The target is the archaeal tRNA (pseudouridine(54)-N(1))-methyltransferase TrmY.

Target sequence: MRNFVYFSSEARTSGNFNVSELMKAGRMDIVMHVIINSFFLSHSLRDDVKLHLIFYGAPDPPKHIEIQVKPETKLSKKDVPNLIKKILYKYREGKKTEVLPGCSIEKKSFLKVIGELAKENKKIFTLTWT

Starting minibinder sequence: SDVLIEFVNDPDAPKPKIKAIVFDTDPEKRERLIREVREFAKKNDPDLEVVEPATDEELDQALEKLRN

Here is the predicted structure of the unmutated complex.
């Protein structure tokens, strides 16, 4: 399982943005390119990647979104902006919410996410030596 | 400002590798963010590779390499 971690200082933290104006939603157009390059190969969706999106824009930072492709996943490039809106709309304070299989949202900082992943890598490395 | 980090898991490597893409069109903001990434790397002792796109085109080219 490969982990890609994306941080944006400006990407919006609520789902009420206009999908026709992604650049005005804190460069949500960059977020779309990250998702597309993480999962869309020439002939298939890649299922060995977990993508972490951490948004710090208005109105309620931070948000931590996880996306992973599952066997039941149906996703086209055109649907990606609306997927992100749906995930952001489903956020509930104090909870990690699974919106779809492999898609979740919670309030968690960038440093906590990368710190936890770095500890997981050290555990894997330690197990190799034992 | 935008950062993408990949935690590279190679079981044959002696320690973990981190690849980072650090993007901002403002060179001062970009430099500050690179310093933060390097400080994170020091605390976790990985091998660190950093690319520093300065334009949207350079960023798109860096992001296309995620497909590999």
């Amino acid at each position: 399982m490969r982990n890609f971690v994306y941080f944006s200082s400006e990407a919006r933290t609520s789902g009420n943005f206009n999908v026709s104006e992604l650049m005005k939603a804190g460069r949500m157009d960059i977020v779309m390119h990250v998702i597309i390059n993480s999962f869309f190969l020439s002939h298939s969706l890649r299922d060995d990647v977990k993508l972490h999106l951490i948004f710090y824009g208005a109105p309620d930072p931070p948000k931590h979104i996880e996306i992973q492709v599952k066997p039941e996943t149906k996703l086209s490039k055109k649907d990606v902006p609306n997927l992100i809106k749906k995930i952001l709309y489903k956020y509930r304070e104090g909870k990690k919410t699974e919106v779809l299989p492999g898609c979740s949202i919670e309030k968690k900082s960038f440093l906590k996410v990368i710190g936890e992943l770095a500890k997981e890598n050290k555990k894997i490395f330690t197990l190799t030596w034992t | 400002s935008d950062v993408l980090i990949e935690f590279v898991n190679d079981p044959d490597a002696p320690k973990p590798k981190i690849k980072a893409i650090v993007f901002d069109t403002d060179p001062e903001k970009r430099e500050r963010l690179i310093r933060e990434v390097r400080e994170f790397a020091k605390k976790n002792d990985p091998d660190l590779e950093v690319v520093e796109p300065a334009t949207d085109e350079e960023l798109d080219q860096a992001l296309e390499k995620l497909r590999n």

Every structure and binding effect described here is predicted by computation, not measured.

## Variant 1

In the p.Glu6Ala+p.Arg67Lys variant, predicted recognition of the target is far poorer than in the starting design, which remains the parent sequence. In the parent, binder Glu6 forms a salt bridge with target Arg2 and lies against Phe4, while binder Arg67 rests on target Asn37 and Leu41. The variant cannot be placed reliably, so neither replacement can be singled out.

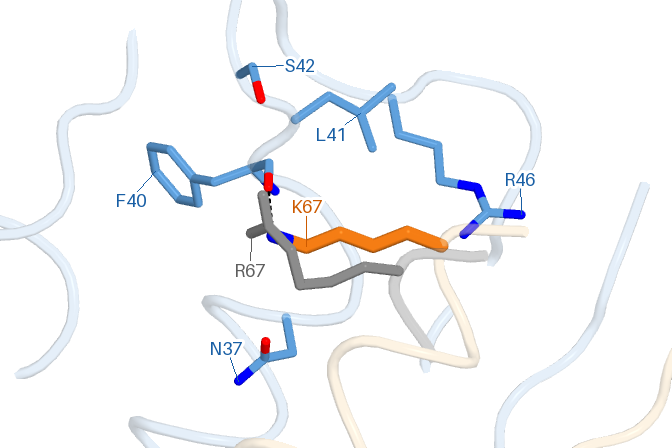
Binder p.Arg67Lys, with the old side chain gray, the new one orange, and target residues including Asn37, Leu41 and Arg46 blue. In every panel, a dashed line is a polar contact in that particular model; the description keeps to bonds found in a majority of the models.

## Variant 2

Carrying p.Leu33Asn+p.Ala54Gly+p.Glu64Ala, the binder is predicted to be severely impaired in binding relative to the parent sequence. Of these binder residues, only Glu64 even grazes the target, at Asn37. The contacts do not explain the loss, although asparagine and glycine might destabilize the binder's own fold.

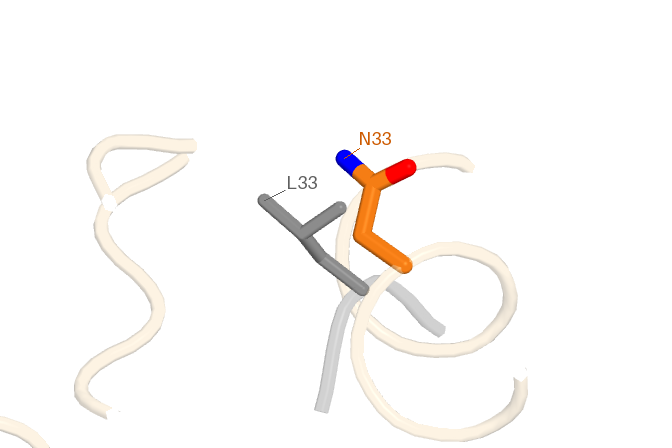
Binder p.Leu33Asn, overlaid on the parent's pose, with no target residue near enough to draw.

## Variant 3

For this binder, p.Val3Phe+p.Pro14Leu+p.Pro16Ser greatly hinders predicted binding. Binder Val3 pairs its backbone with target Phe7 and lies against that residue, whereas the loop prolines make little or no contact. No dependable complex emerges. A bulky ring may disturb the strand pairing, or losing the prolines may loosen the loop.

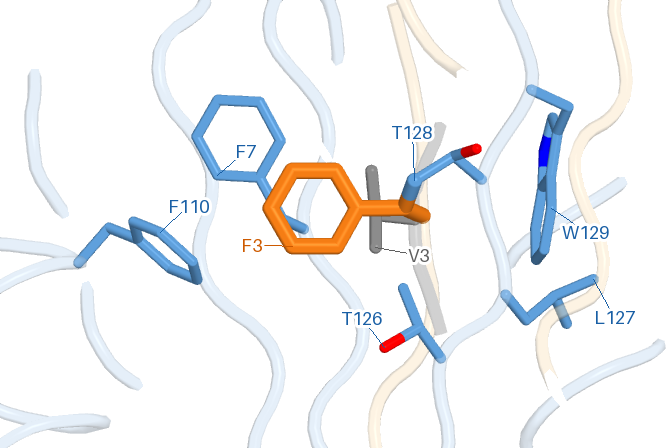
Binder p.Val3Phe with target Phe7, Phe110 and Trp129.

## Variant 4

Relative to the parent sequence, p.Ile5Trp+p.Glu6Trp is expected to bind far worse. The binder shifts, and the backbone hydrogen bond to target Val5 passes from binder position 5 to 6. Binder Trp5 meets target Tyr6 and Val34 instead of Phe110, and binder Ser1 loses its backbone pairing with target Ser9. The adjacent indoles appear too large for the original strand register.

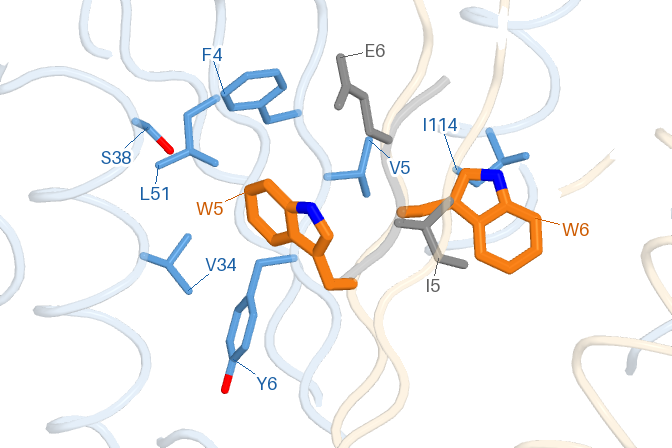
Binder p.Ile5Trp+p.Glu6Trp, with the parent overlaid on the variant's pose, near target Val5, Tyr6 and Val34.

## Variant 5

In the p.Asp56Asn+p.Leu63Phe variant, computed recognition is much poorer, and the binding geometry is uncertain. In the parent's second helix, Asp56 forms a salt bridge with target Arg27, and binder Leu63 fits against target His33 and Val34. Crowding by the larger phenylalanine is plausible, but its effect is not separated from the loss of charge.

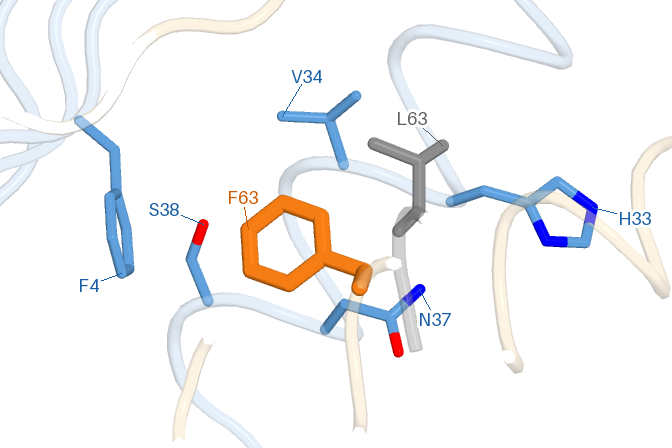
Binder p.Leu63Phe with target His33, Val34 and Asn37.

## Variant 6

With p.Ala13Gly+p.Leu63Lys, the binder is strongly impaired in modelled binding and finds no convincing placement. Binder Ala13 only brushes target Phe125, so suspicion falls on position 63, where lysine would bring a charge to the nonpolar surface of target Val34. Added loop flexibility from glycine may also contribute.

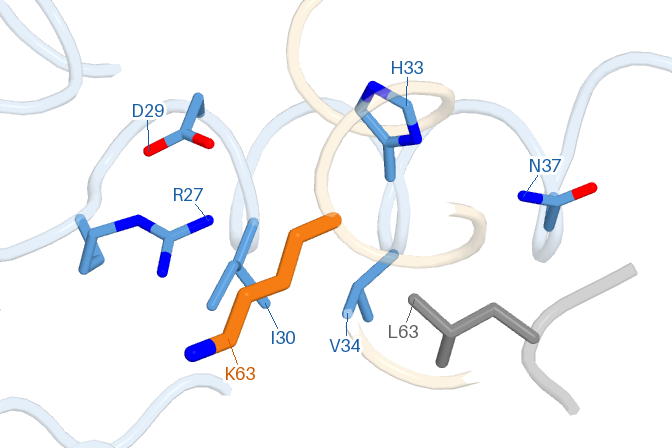
Binder p.Leu63Lys, overlaid on the parent's pose, near target Ile30, His33 and Val34.

## Variant 7

The pair p.Leu66Arg+p.Arg67Ser is predicted to hinder binding severely. Binder Leu66 and Arg67 together cover target Phe4, Asn37 and Leu41. The variant yields no reliable structure, but arginine at position 66 would put charge on a nonpolar contact near target Arg46, and serine would reach less far than Arg67.

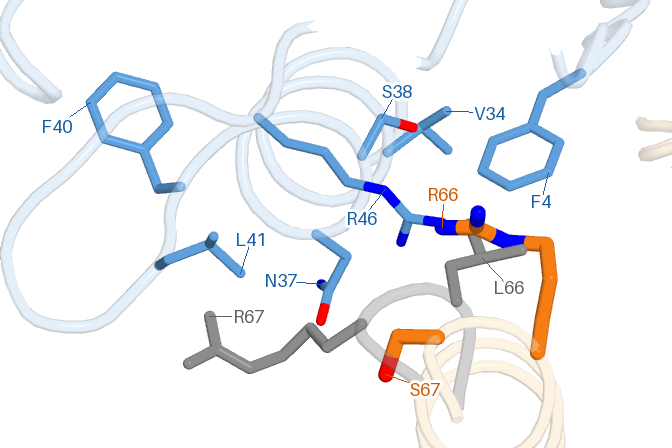
Binder p.Leu66Arg+p.Arg67Ser with target Phe4, Asn37, Leu41 and Arg46.

## Variant 8

Compared with the parent sequence, p.Glu6Lys+p.Glu64Gln+p.Arg67Tyr is expected to bind far worse. Binder Lys6 would face the like charge of target Arg2, and tyrosine may fit target Asn37 and Leu41 less well than the binder's flexible Arg67. Without a trustworthy complex, both explanations remain conjecture.

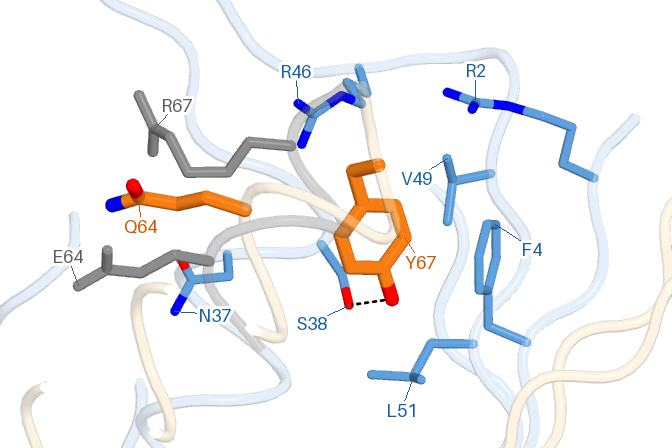
Binder p.Glu64Gln+p.Arg67Tyr with target Phe4, Asn37 and Arg46.

## Variant 9

In the p.Asp2Phe+p.Leu4Met variant, predicted recognition is far poorer. Yet both side chains touch more of the target: binder Phe2 adds target Ser8, Arg27 and Ile30, and binder Met4 adds target Phe4 and Tyr6. The hydrogen bond from binder Asp2 to target Tyr6 disappears, suggesting that broader packing may not compensate for that polar interaction.

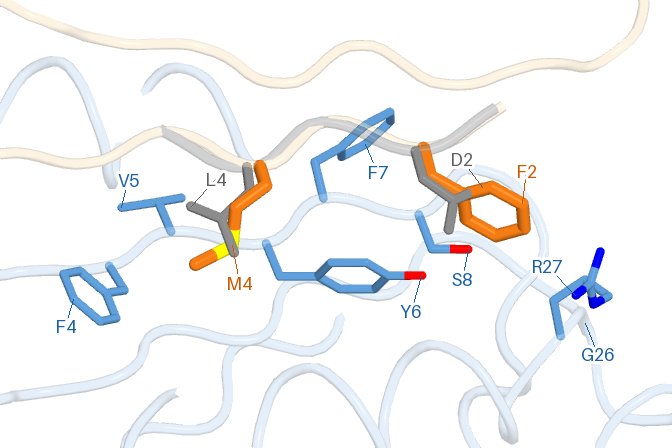
Binder p.Asp2Phe+p.Leu4Met with target Phe4, Tyr6, Ser8 and Arg27.

## Variant 10

Carrying p.Phe40Leu+p.Leu48Val, the binder is improved in predicted binding and becomes the parent sequence. Position 40, in its first helix, exchanges target Ile114 and Ala118 for Phe110 and Leu127. Binder Glu36 gains a hydrogen bond to target Thr130, and binder Asp2 reaches target Ile30. Binder position 48 has no steady target contact before or after, but could act through the fold, so credit cannot be assigned.

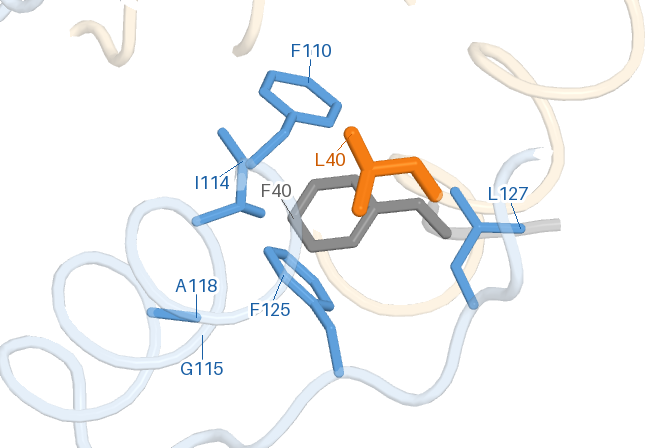
Binder p.Phe40Leu with target Phe110, Ile114, Ala118 and Leu127.

## Variant 11

For this binder, p.Leu40Phe+p.Pro46Tyr+p.Asp60Phe helps predicted binding, and all three replacements enter the parent sequence. The restored binder Phe40 covers target Ile114, Gly115 and Ala118, although the bond to target Thr130 is lost. Where proline had no steady contact, binder Tyr46 lies against target Ala118 and hydrogen-bonds to its backbone and to target Asn121. Binder Phe60 trades a hydrogen bond to target His33 for packing against His33 and Ile30. Aromatic rings seem to suit both helical surfaces, though no replacement is tested alone.

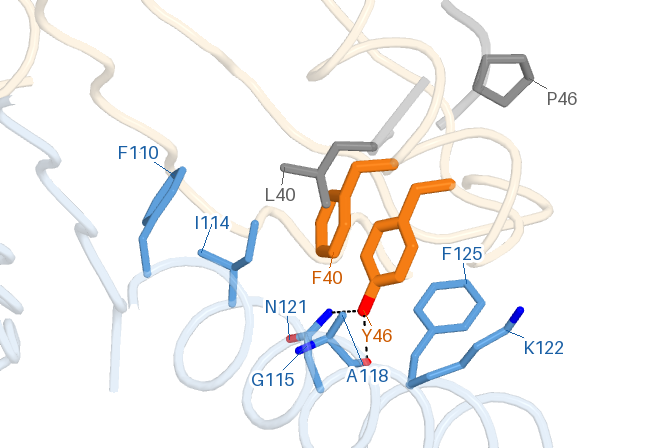
Binder p.Leu40Phe+p.Pro46Tyr with target Ile114, Ala118 and Asn121.

## Variant 12

Relative to the new parent sequence, p.Ser1Asn+p.Leu59Val is expected to bind worse. Binder Asn1 keeps the backbone hydrogen bonds to target Ser9, but binder Val59 loses leucine's contact with target Ile30. The shorter hydrophobic side chain is therefore the likelier cause.

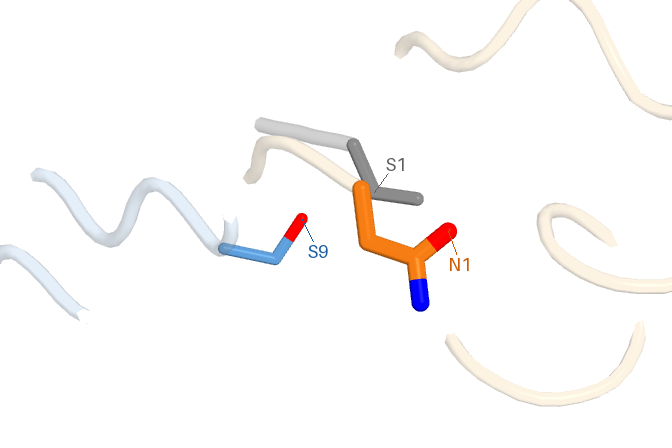
Binder p.Ser1Asn with target Ser9.

## Variant 13

In the p.Asp2His+p.Asp45Gly variant, modelled recognition is essentially intact, and the parent sequence is retained. Binder His2 preserves the hydrogen bond to target Tyr6 and adds one to Glu10, while binder Gly45 gives up a salt bridge with target Lys122. Either these changes matter little or they offset each other.

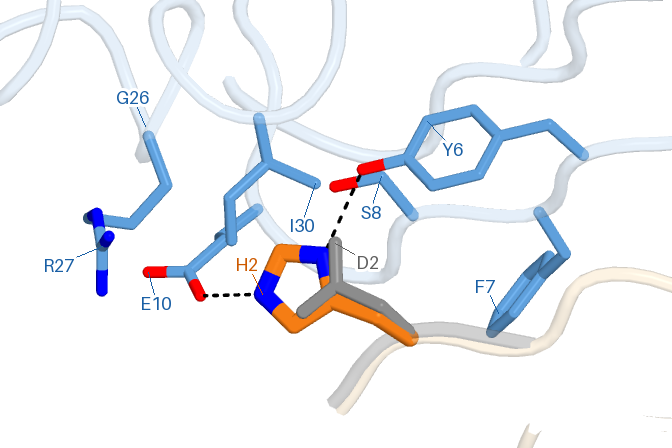
Binder p.Asp2His with target Tyr6, Glu10, Arg27 and Ile30.

## Variant 14

Carrying p.Ile5Leu+p.Ala13Met+p.Asp56Pro, the binder is about unchanged in predicted binding, and the parent sequence stands. Binder Leu5 stays paired with target Val5 and contacts Phe110 and Ile114, while binder Met13 remains peripheral. Binder Pro56 loses the salt bridge to target Arg27, which thus appears dispensable in this combination.

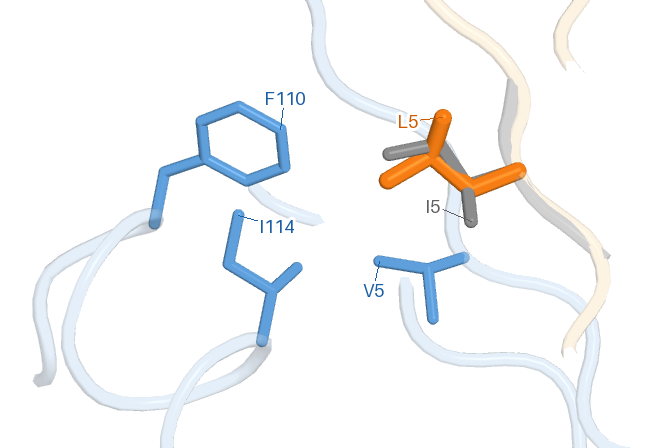
Binder p.Ile5Leu with target Val5, Phe110 and Ile114.

## Variant 15

The combination p.Lys15Arg+p.Phe23Tyr+p.Tyr46Phe is computed to be roughly binding-neutral and is not carried forward. Binder Phe46 lacks tyrosine's hydrogen bonds but rests against target Ala118, Asn121 and Lys122, suggesting that the ring matters more than the hydroxyl. Binder Tyr23 maintains the contact with target Ile30, and binder Arg15 only skims target Phe125.

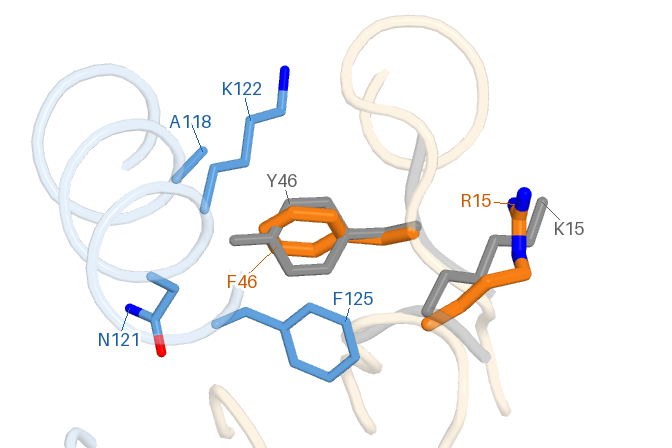
Binder p.Lys15Arg+p.Tyr46Phe with target Ala118, Asn121, Lys122 and Phe125.

## Variant 16

Against the parent sequence, p.Phe7Tyr+p.Leu63Glu+p.Glu64Phe is expected to bind far worse, with no well-defined complex. Glutamate at binder position 63, like lysine earlier, would place a charge against target Val34. Binder Tyr7 must also accommodate a hydroxyl near target Leu117 and Ala118, and binder Phe64 adds bulk, so the cause remains open.

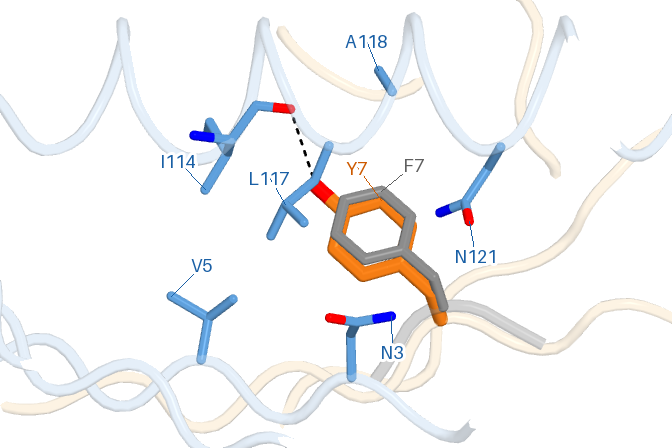
Binder p.Phe7Tyr with target Asn3, Leu117, Ala118 and Asn121.

## Variant 17

In the p.Pro14Asn+p.Phe40Met+p.Leu66Ile variant, predicted recognition is about the same, leaving the parent sequence in place. Binder Ile66 retains target Phe4 and Asn37, binder Met40 keeps only target Ile114, and binder Asn14 stays at the margin. Positions 40 and 66 apparently accept other hydrophobic side chains.

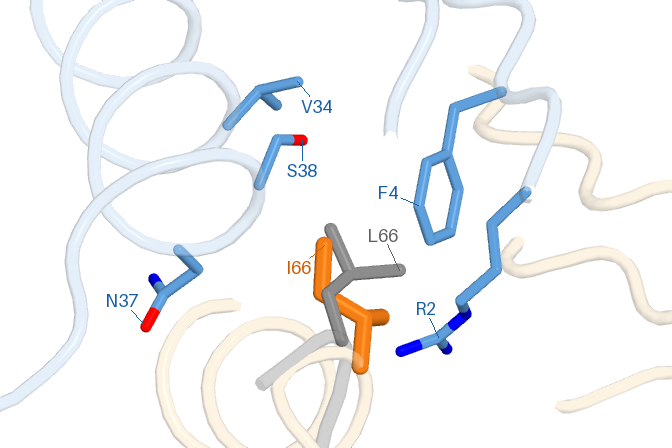
Binder p.Leu66Ile with target Arg2, Phe4 and Asn37.

## Variant 18

With p.Phe7Gly+p.Phe40Tyr, the binder is impaired in modelled binding relative to the parent sequence. Binder Gly7 loses both the backbone pairing with target Asn3 and the ring's contacts with target Leu117, Ala118 and Asn121. Binder Tyr40 keeps only target Ile114, but so does the tolerated Met40, which points toward glycine as the main cause.

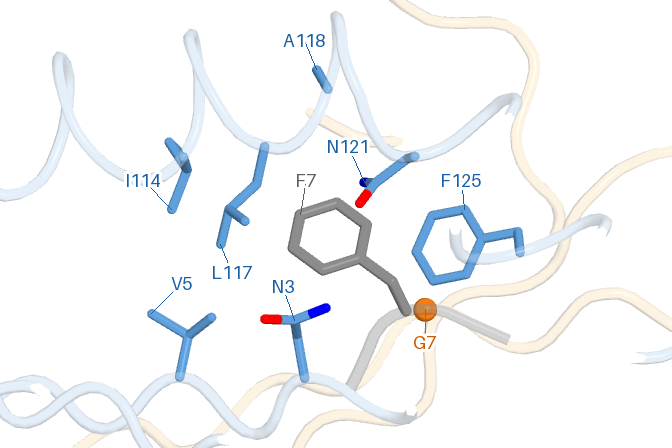
Binder p.Phe7Gly with target Asn3, Leu117, Ala118 and Asn121.

## Variant 19

For this binder, p.Glu6Gln+p.Pro11Asn is predicted to be about binding-neutral and is not adopted. Binder Gln6 still lies against target Phe4 without the salt bridge to Arg2, and binder Asn11 makes only glancing contact. Loss of that bridge alone therefore seems unlikely to explain the earlier results involving position 6.

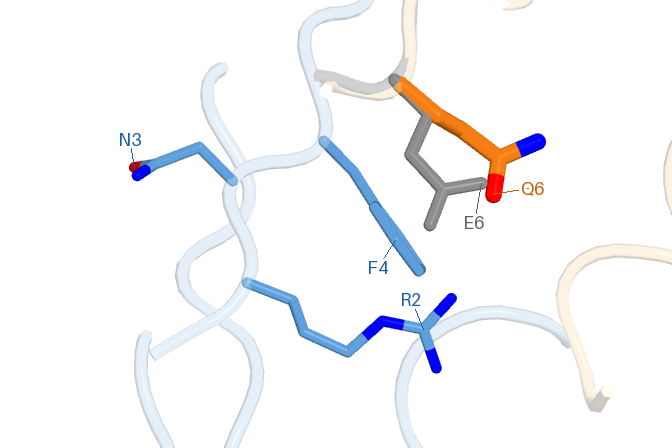
Binder p.Glu6Gln with target Arg2, Asn3 and Phe4.

## What the predictions favor

The best design overall is variant 11, which differs from the start by p.Pro46Tyr+p.Leu48Val+p.Asp60Phe. It is predicted to bind far better than the starting design, and its interface is modelled with confidence.

Final sequence: SDVLIEFVNDPDAPKPKIKAIVFDTDPEKRERLIREVREFAKKNDYDVEVVEPATDEELFQALEKLRN

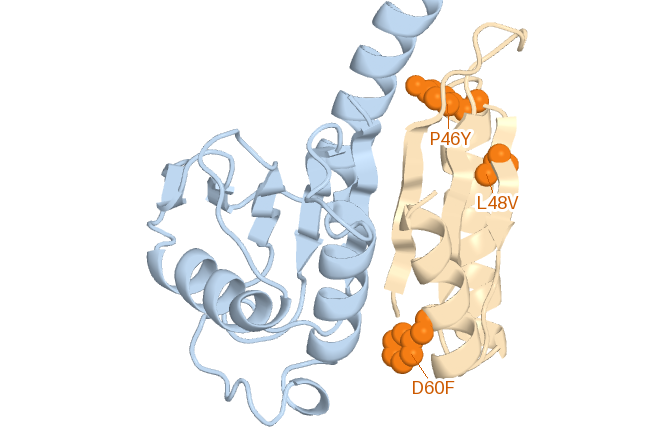
The final complex, with the target pale blue, the binder pale orange, and side chains that differ from the start as orange spheres.

The predictions favor a binder strand whose residues 1, 3, 5 and 7 pair through the backbone with target Ser9, Phe7, Val5 and Asn3. This strand appears best served by a hydrogen-bonding side chain at position 2, modest aliphatic residues at 3 to 5, and phenylalanine at 7.

On either side, the models favor hydrophobic cover. Binder Phe23, Leu59, Phe60 and Leu63 shield target Ile30, His33 and Val34, while leucine or isoleucine at binder position 66 meets target Phe4. The target helix bearing Ile114 and Ala118 suits a hydrophobic residue at binder position 40 and an aromatic ring at 46. Binder Arg67 is prudent to keep, since every variant replacing it fares far worse, though always alongside other changes.

Individual salt bridges seem more negotiable. With the caution that all replacements come in combination, the predictions argue against oversized residues in the middle of the binder's pairing strand, glycine at 7, a shorter side chain at 59, and charge at 63 or 66.